User: A phenylalanine on a target helix sits amid the site I want to cover, on the head decoration protein from Chitinophaga.

The target sequence is: MAKTDNLILKESSGSIGRIMTITKKKSGKMLIGKHRGSSSVPPTDKQLDVQAKFKESIIYGKAVMADPALKALYAAAVKGDQTAYNLAVRDAFKAPEITKISTDLYTGLIGAAITVRAVDDFKVAGVRVAIYSAAGDLVEQGDAVLQANGLDWVYTATVANGEVAGSKVRAVAKDLPGNETVSEVIVA

My starting minibinder is: SEFYERLVEKLAEEVVEMIIETGEKKSYGPIMKLFDKAYKEFKRRMRPYRSRLSEEEYEKLYALFLEHYFEFLTKRLAEERKKEAKRKKKQ

This is the structural model for those sequences.
């Protein structure tokens, strides 16, 4: 009955958050599972991701327009002949971008800094940083702090790391709609 | 109104067909190109009507247009994939 609509939405495939298992089929019987089917090289998977992303973005845009606080937030950021709805859908459609991870100041000492530069069509809601030893063990992780320039996020180390060279820094940027972008660098 | 609702549904079909015709010979590229193209075409094709619409009405029509656009685009891309699969089998 009416709950079937929620199941159909939940059965959408791709990597759209908690609806990642949605398959392209809409029948009453839903095959949940990752299936590449024929090896129709890259375009098939990309087309499925595009369809799921479109639906998710429209759902988000509608949710924004139904929430006065979110609507006001996007309306305040509108430029030119944009609309709040268009900006919200566009924001949900495009994940944030990590343009640089700087480890030059990561000395392995407590207090050393890692800087992550991240951008988004609307705003980057957060950046998390994880540091792994060269052997692959998690040294630490946590939230980076947004700097005054609005672009750089600094993570300040809280755990000493005696083997800096070869360590891996993993950054995850998240926007307001919940998209995530992961980037990694190896400390030289 | 019903006029504008039918108008944006027709516009969505026209924009999708334009995308299919021009995109068949080249990559669609990143997903953002499809979104940006839809917005550009909506703005251009609705220009004669813009002054008659409040911001709220215009936003509602764009939302409706975008739903139609992606529904039609999804259907048309699935049809194009079937055509290409049949051609590959015959090669």
């Amino acid at each position: 009955m009416a709950k079937t609509d929620n199941l159909i939405l939940k059965e959408s495939s791709g990597s759209i958050g908690r609806i990642m298992t949605i398959t392209k089929k809409k029948s009453g019987k839903m095959l949940i599972g990752k299936h590449r089917g024929s090896s129709s090289v890259p375009p098939t998977d990309k087309q499925l991701d595009v369809q799921a992303k479109f639906k998710e973005s429209i759902i988000y845009g509608k949710a924004v327009m139904a929430d006065p606080a979110l609507k006001a937030l996007y309306a305040a950021a509108v430029k030119g002949d944009q609309t709040a709805y268009n900006l919200a859908v566009r924001d949900a459609f495009k994940a944030p971008e990590i343009t640089k991870i700087s480890t030059d100041l990561y000395t392995g000492l407590i207090g050393a800094a890692i800087t992550v530069r991240a951008v988004d069509d609307f705003k980057v809601a957060g950046v998390r940083v994880a540091i792994y030893s060269a052997a692959g063990d998690l040294v630490e992780q946590g939230d980076a702090v947004l700097q005054a320039n609005g672009l750089d996020w600094v993570y300040t180390a809280t755990v000493a790391n005696g083997e800096v060279a070869g360590s891996k820094v993993r950054a995850v940027a998240k926007d307001l709609p919940g998209n995530e972008t992961v980037s990694e660098v190896i400390v030289a | 109104s019903e006029f504008y609702e039918r108008l944006v549904e027709k516009l969505a079909e026209e924009v999708v067909e334009m995308i299919i015709e021009t995109g068949e010979k080249k990559s669609y590229g990143p997903i953002m190109k499809l979104f940006d193209k839809a917005y550009k075409e909506f703005k251009r094709r609705m220009r004669p009507y813009r002054s008659r619409l409040s911001e709220e009405e215009y936003e509602k029509l764009y939302a409706l247009f975008l739903e139609h656009y992606f529904e039609f685009l999804t259907k048309r891309l699935a049809e194009e994939r079937k055509k290409e699969a049949k051609r590959k089998k015959k090669q």

How do they meet?

Expert: That residue is target F54. Binder helices 2 and 3 cover it and nearby target I58, Y85, V89 and F93, with salt bridges alongside. All structures and outcomes here come from computational prediction, not measurement.

User: Binder D36, in helix 2, forms a salt bridge with target R90. Say we engineer in D36Y. Gain, loss, or no real change in binding?

Expert: A large predicted loss, so the starting design stays the parent. The mutant has no reliable placement on the target, plausibly because neutral, bulky tyrosine cannot replace the charge pair.

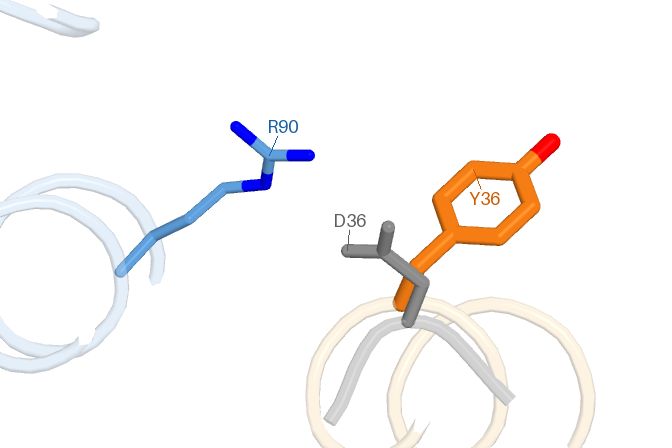
D36Y laid onto the parent's pose by target R90, with the old side chain gray, the new one orange and target residues blue. Here and below, any dashes link polar atoms that lie close in one sampled model; the text follows the consensus of the predictions, so the two can differ.

User: Binder F35 rests against target V89, R90 and F93, and binder E59 against target T83. F35A/E59S: good idea or bad idea?

Expert: Bad idea; predicted binding drops sharply, and no dependable complex emerges. Removing the ring probably leaves a hydrophobic gap, though E59S may contribute.

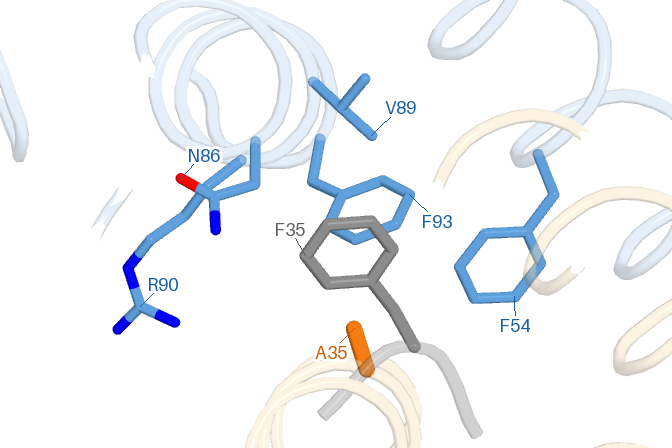
F35A with target F54, N86, V89, R90 and F93.

User: Binder Y39 hydrogen-bonds to the target D81 backbone and touches target N86, while binder T74 meets target Q51. Where does Y39E/T74K land relative to the parent?

Expert: Below it in the prediction. The pose is too uncertain to read contacts from, and either new charge could be responsible.

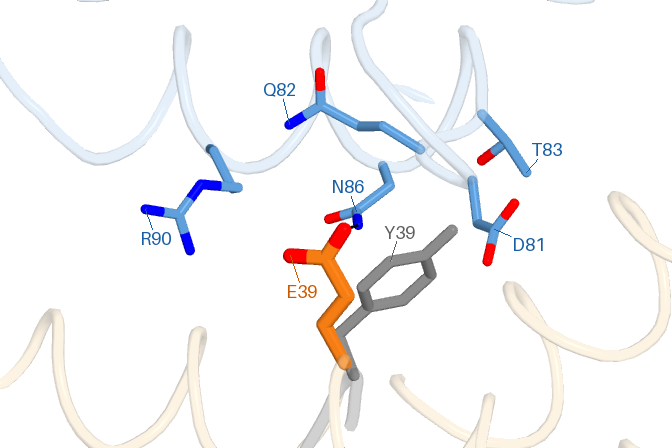
Y39E with target D81, T83, N86 and R90.

User: Binder I31 touches target V50, F54 and F93. Assess whether I31V/Y39E, replacing that same tyrosine, is likely to gain or lose affinity.

Expert: Likely neither; predicted affinity holds, and the parent stays. Binder V31 keeps only target F93, while binder E39 hydrogen-bonds to target N86 and pairs with target R90, perhaps compensating for the lost ring. That casts suspicion on T74K in the previous mutant, without isolating it.

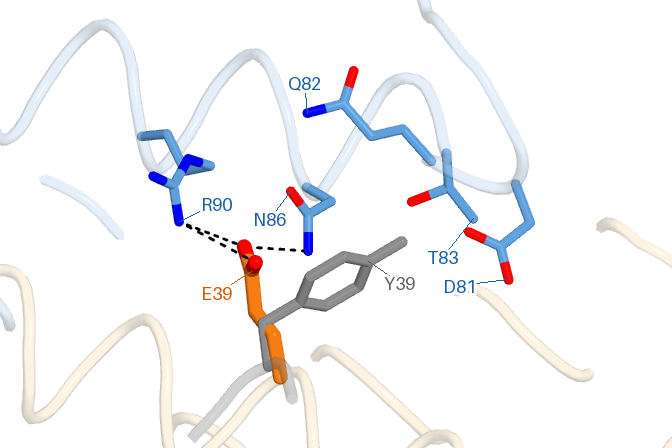
Y39E, from I31V/Y39E, with target D81, T83, N86 and R90.

User: Say we make T74N alone, where helix 3 meets target Q51. Gain, loss, or no real change?

Expert: No real change is predicted. The pose shifts, asparagine still touches target Q51, and binder F35 reaches target N86. A small, neutral polar side chain seems adequate here.

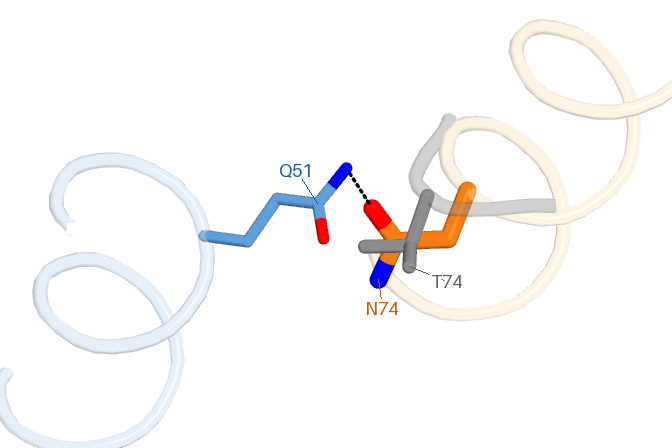
T74N with target Q51.

User: Binder D36 and K43 form salt bridges with target R90 and D81, respectively. Is D36K/K43R a good or bad idea?

Expert: Bad; modelled binding falls steeply, leaving no trustworthy pose. K43R preserves its charge, whereas D36K puts a positive charge by target R90. Together with D36Y, this suggests the acid matters, although K43R is not tested alone.

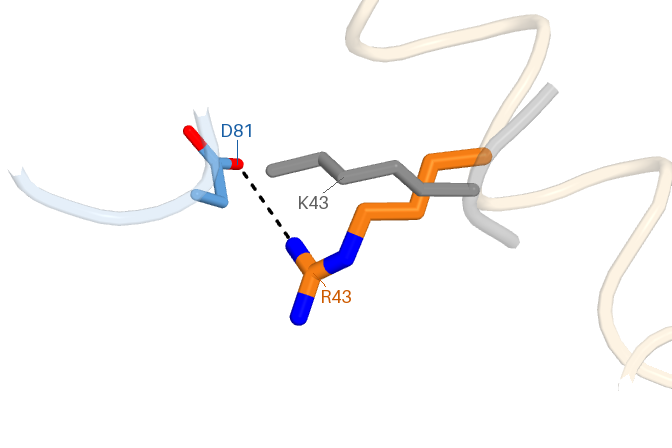
K43R with target D81.

User: Binder A63, in helix 3, touches target Y85. Where does A63I land?

Expert: Above the parent in predicted binding, so it becomes the new parent. Isoleucine keeps target Y85 and adds target K62 and M65, probably filling hydrophobic space that alanine leaves empty. Elsewhere, binder F70 gains target K55, binder F35 trades target R90 and F93 for N86, and binder E59 leaves target T83.

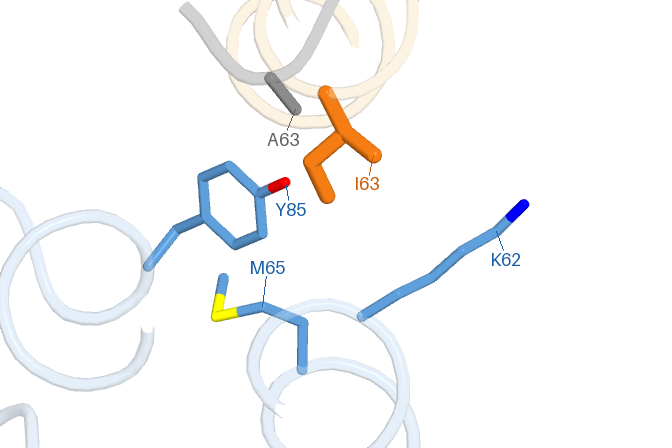
A63I with target K62, M65 and Y85.

User: Binder E59 now touches target M65 and pairs with target K71. Is E59R likely to gain or lose affinity?

Expert: It is predicted to lose affinity. Arginine touches target M65 and Y85, but the salt bridge goes. In the shifted pose, binder Y39, I63 and L66 lose target T83, M65 and I58, respectively. Repulsion from target K71 is a plausible cause.

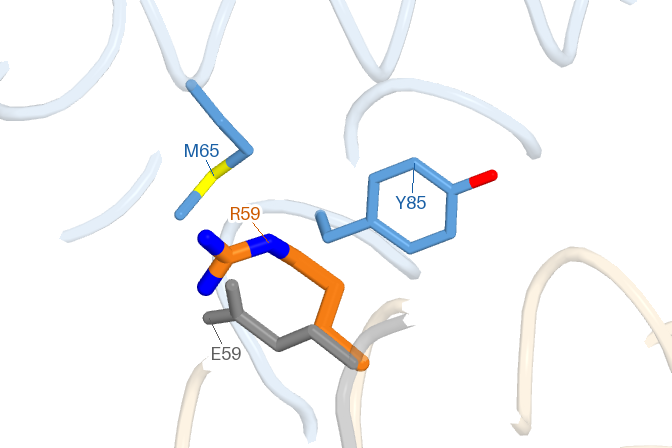
E59R with target M65 and Y85, the old binder laid onto the new pose.

User: Binder E67 pairs with target K62, and binder R81 now grazes target V41, P43 and Q51. Say we introduce E67F/R81P. Gain, loss, or no real change?

Expert: A large computed loss, with no credible docking. Phenylalanine removes a charge pair and proline may disrupt helix 3, but their effects cannot be separated.

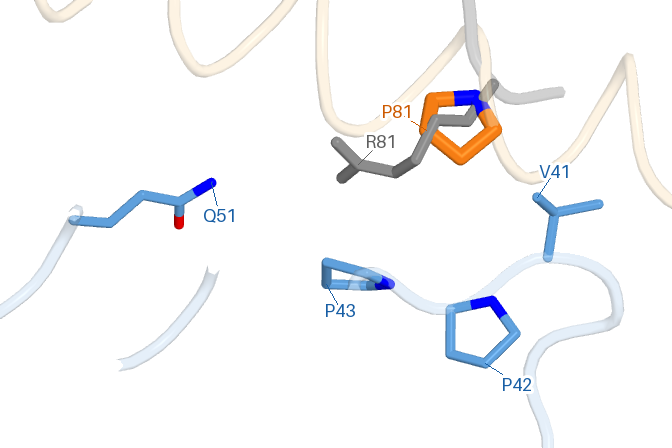
R81P laid onto the parent's pose, with target V41, P42, P43 and Q51.

User: Binder Y69 makes no consistent contact, while binder F70 lies against target Q51, F54 and K55. Y69W/F70L: good idea or bad?

Expert: Good idea; predicted affinity rises, and both substitutions join A63I in the parent. Binder W69 reaches target F54, binder L70 touches target F54, K55 and I58, and binder F35 regains target R90. The larger indole may help bury target F54, though neither substitution can take sole credit.

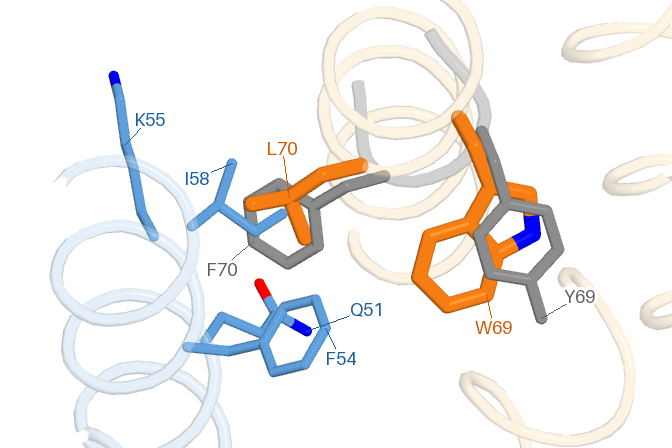
Y69W/F70L with target Q51, F54, K55 and I58.

User: Binder L66 touches target I58 and Y85, and binder L70 has the contacts you describe. Where does L66M/L70F land?

Expert: Above the parent, as modelled, and both substitutions carry forward. Binder M66 touches only target Y85, while the restored ring spans target Q51, F54, K55 and I58. As the pose shifts, binder F35 swaps target R90 for Y85, and binder T74 meets target Q51. Flexible methionine and the broader ring may together let the helices settle better.

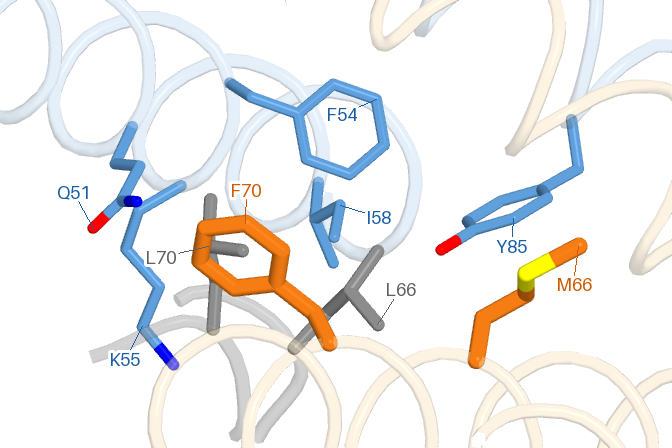
L66M/L70F with target Q51, F54, K55, I58 and Y85.

User: Binder I31 sits against target F54 and F93, and binder K43 pairs with target D81. Assess I31R/K43Y for a gain or loss of affinity.

Expert: A loss is expected. Arginine only brushes target F54, tyrosine finds no lasting partner, and binder F70, T74 and R81 lose their contacts with target Q51 or Q47, although binder Y28 gains the latter. A charge in the aromatic patch and a missing salt bridge could both hurt.

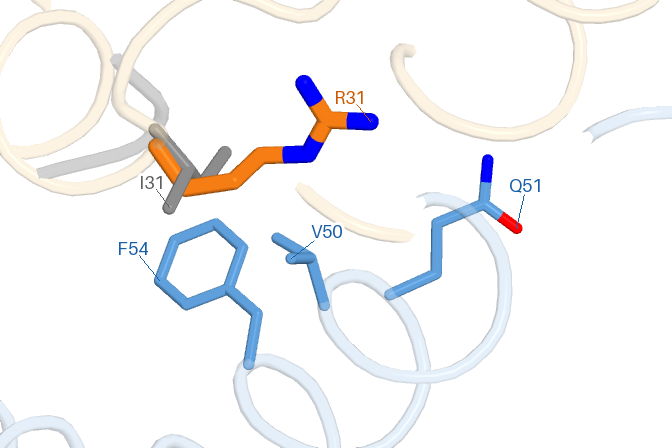
I31R with target V50, Q51 and F54, the old binder laid onto the new pose.

User: Binder loop residue K26 skims target K34, and binder R81 hydrogen-bonds to target Q47. Say we build K26R/R81N. Gain, loss, or no real change?

Expert: No real change in predicted binding. The pose moves, binder R26 has no regular partner, and binder N81 touches target P43. The hydrogen bond to target Q47 therefore looks dispensable.

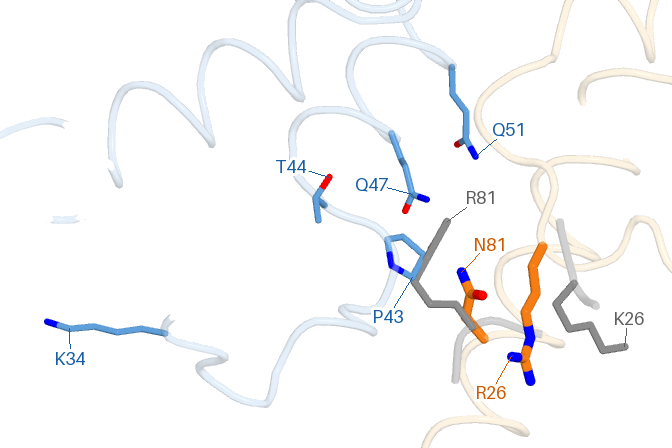
K26R/R81N with target K34, P43, T44, Q47 and Q51.

User: Binder F70 covers target Q51, F54, K55 and I58. F70M: good or bad for binding?

Expert: Neither, really. Computed binding holds steady, and the parent keeps phenylalanine. Methionine retains target F54, K55 and I58 in a shifted pose, while binder positions 70 and 74 both lose target Q51. Hydrophobic bulk seems to matter more here than aromaticity.

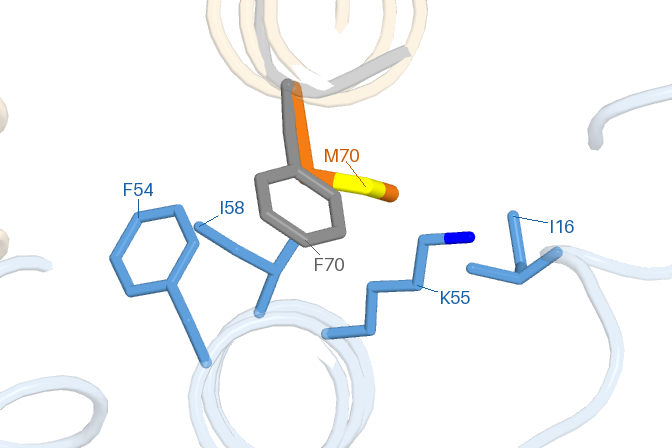
F70M with target F54, K55 and I58, the old binder laid onto the new pose.

User: Binder L11, in helix 1, has no stable target contact, and binder loop residue K25 makes a backbone hydrogen bond to target K34. Where does L11I/K25W land?

Expert: On par in the prediction, so the parent stands. The pose shifts and neither new residue steadily engages the target, suggesting that the loop's hydrogen bond adds little.

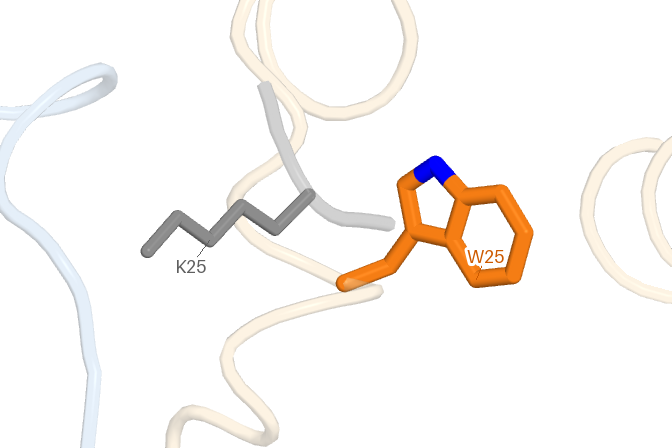
K25W, the old binder laid onto the new pose, with no target residue near enough to draw.

User: Binder loop residue S27 lightly touches target K34, and binder W69 leans on target F54. Is S27G/W69K likely to gain or lose affinity?

Expert: Likely to lose it, by the prediction. Neither new residue holds a target contact. The shifted binder pairs its E24 with target K34, but its T74 and R81 lose target Q51 and Q47. Losing the indole is a plausible cause, though glycine may also loosen the loop.

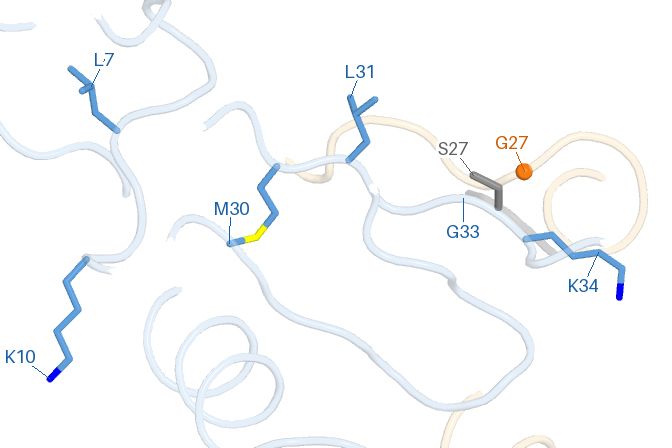
S27G with target residues including M30, L31, G33 and K34.

User: Which design is best overall?

Expert: The one carrying A63I/L66M/Y69W, with binder F70 restored. It is predicted to bind far better than the start, with a confidently modelled interface.

Its sequence is: SEFYERLVEKLAEEVVEMIIETGEKKSYGPIMKLFDKAYKEFKRRMRPYRSRLSEEEYEKLYILFMEHWFEFLTKRLAEERKKEAKRKKKQ

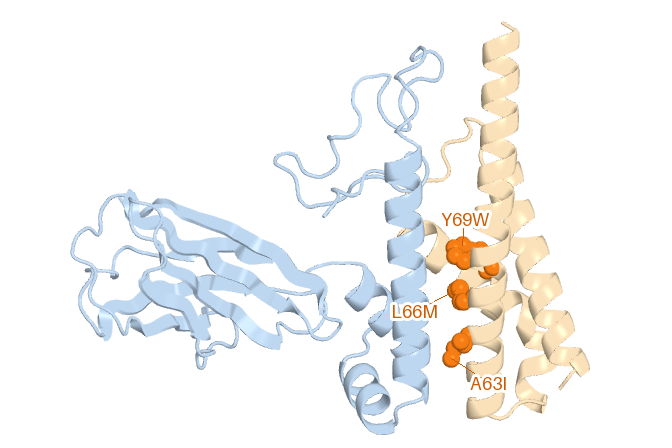
The final complex, target pale blue and binder pale orange, with side chains that differ from the start as orange spheres.

User: What does this target want from a binder?

Expert: The predictions favor a broad hydrophobic face. Binder I31, M32, F35, W69 and F70 surround target F54, with methionine also acceptable at 70. Binder Y62, I63 and M66 cover target Y85, and isoleucine outperforms alanine at 63.

Around that face, they favor complementary charges: acids at binder 36 and 59 for target R90 and K71 and, less certainly, binder E67 and K43 for target K62 and D81. Binder positions 25, 26 and 81 look more forgiving. The predictions argue against removing or reversing those acids and, on the evidence of paired substitutions only, against shrinking binder F35, placing positive charges at binder 31, 69 or 74, or putting proline in helix 3.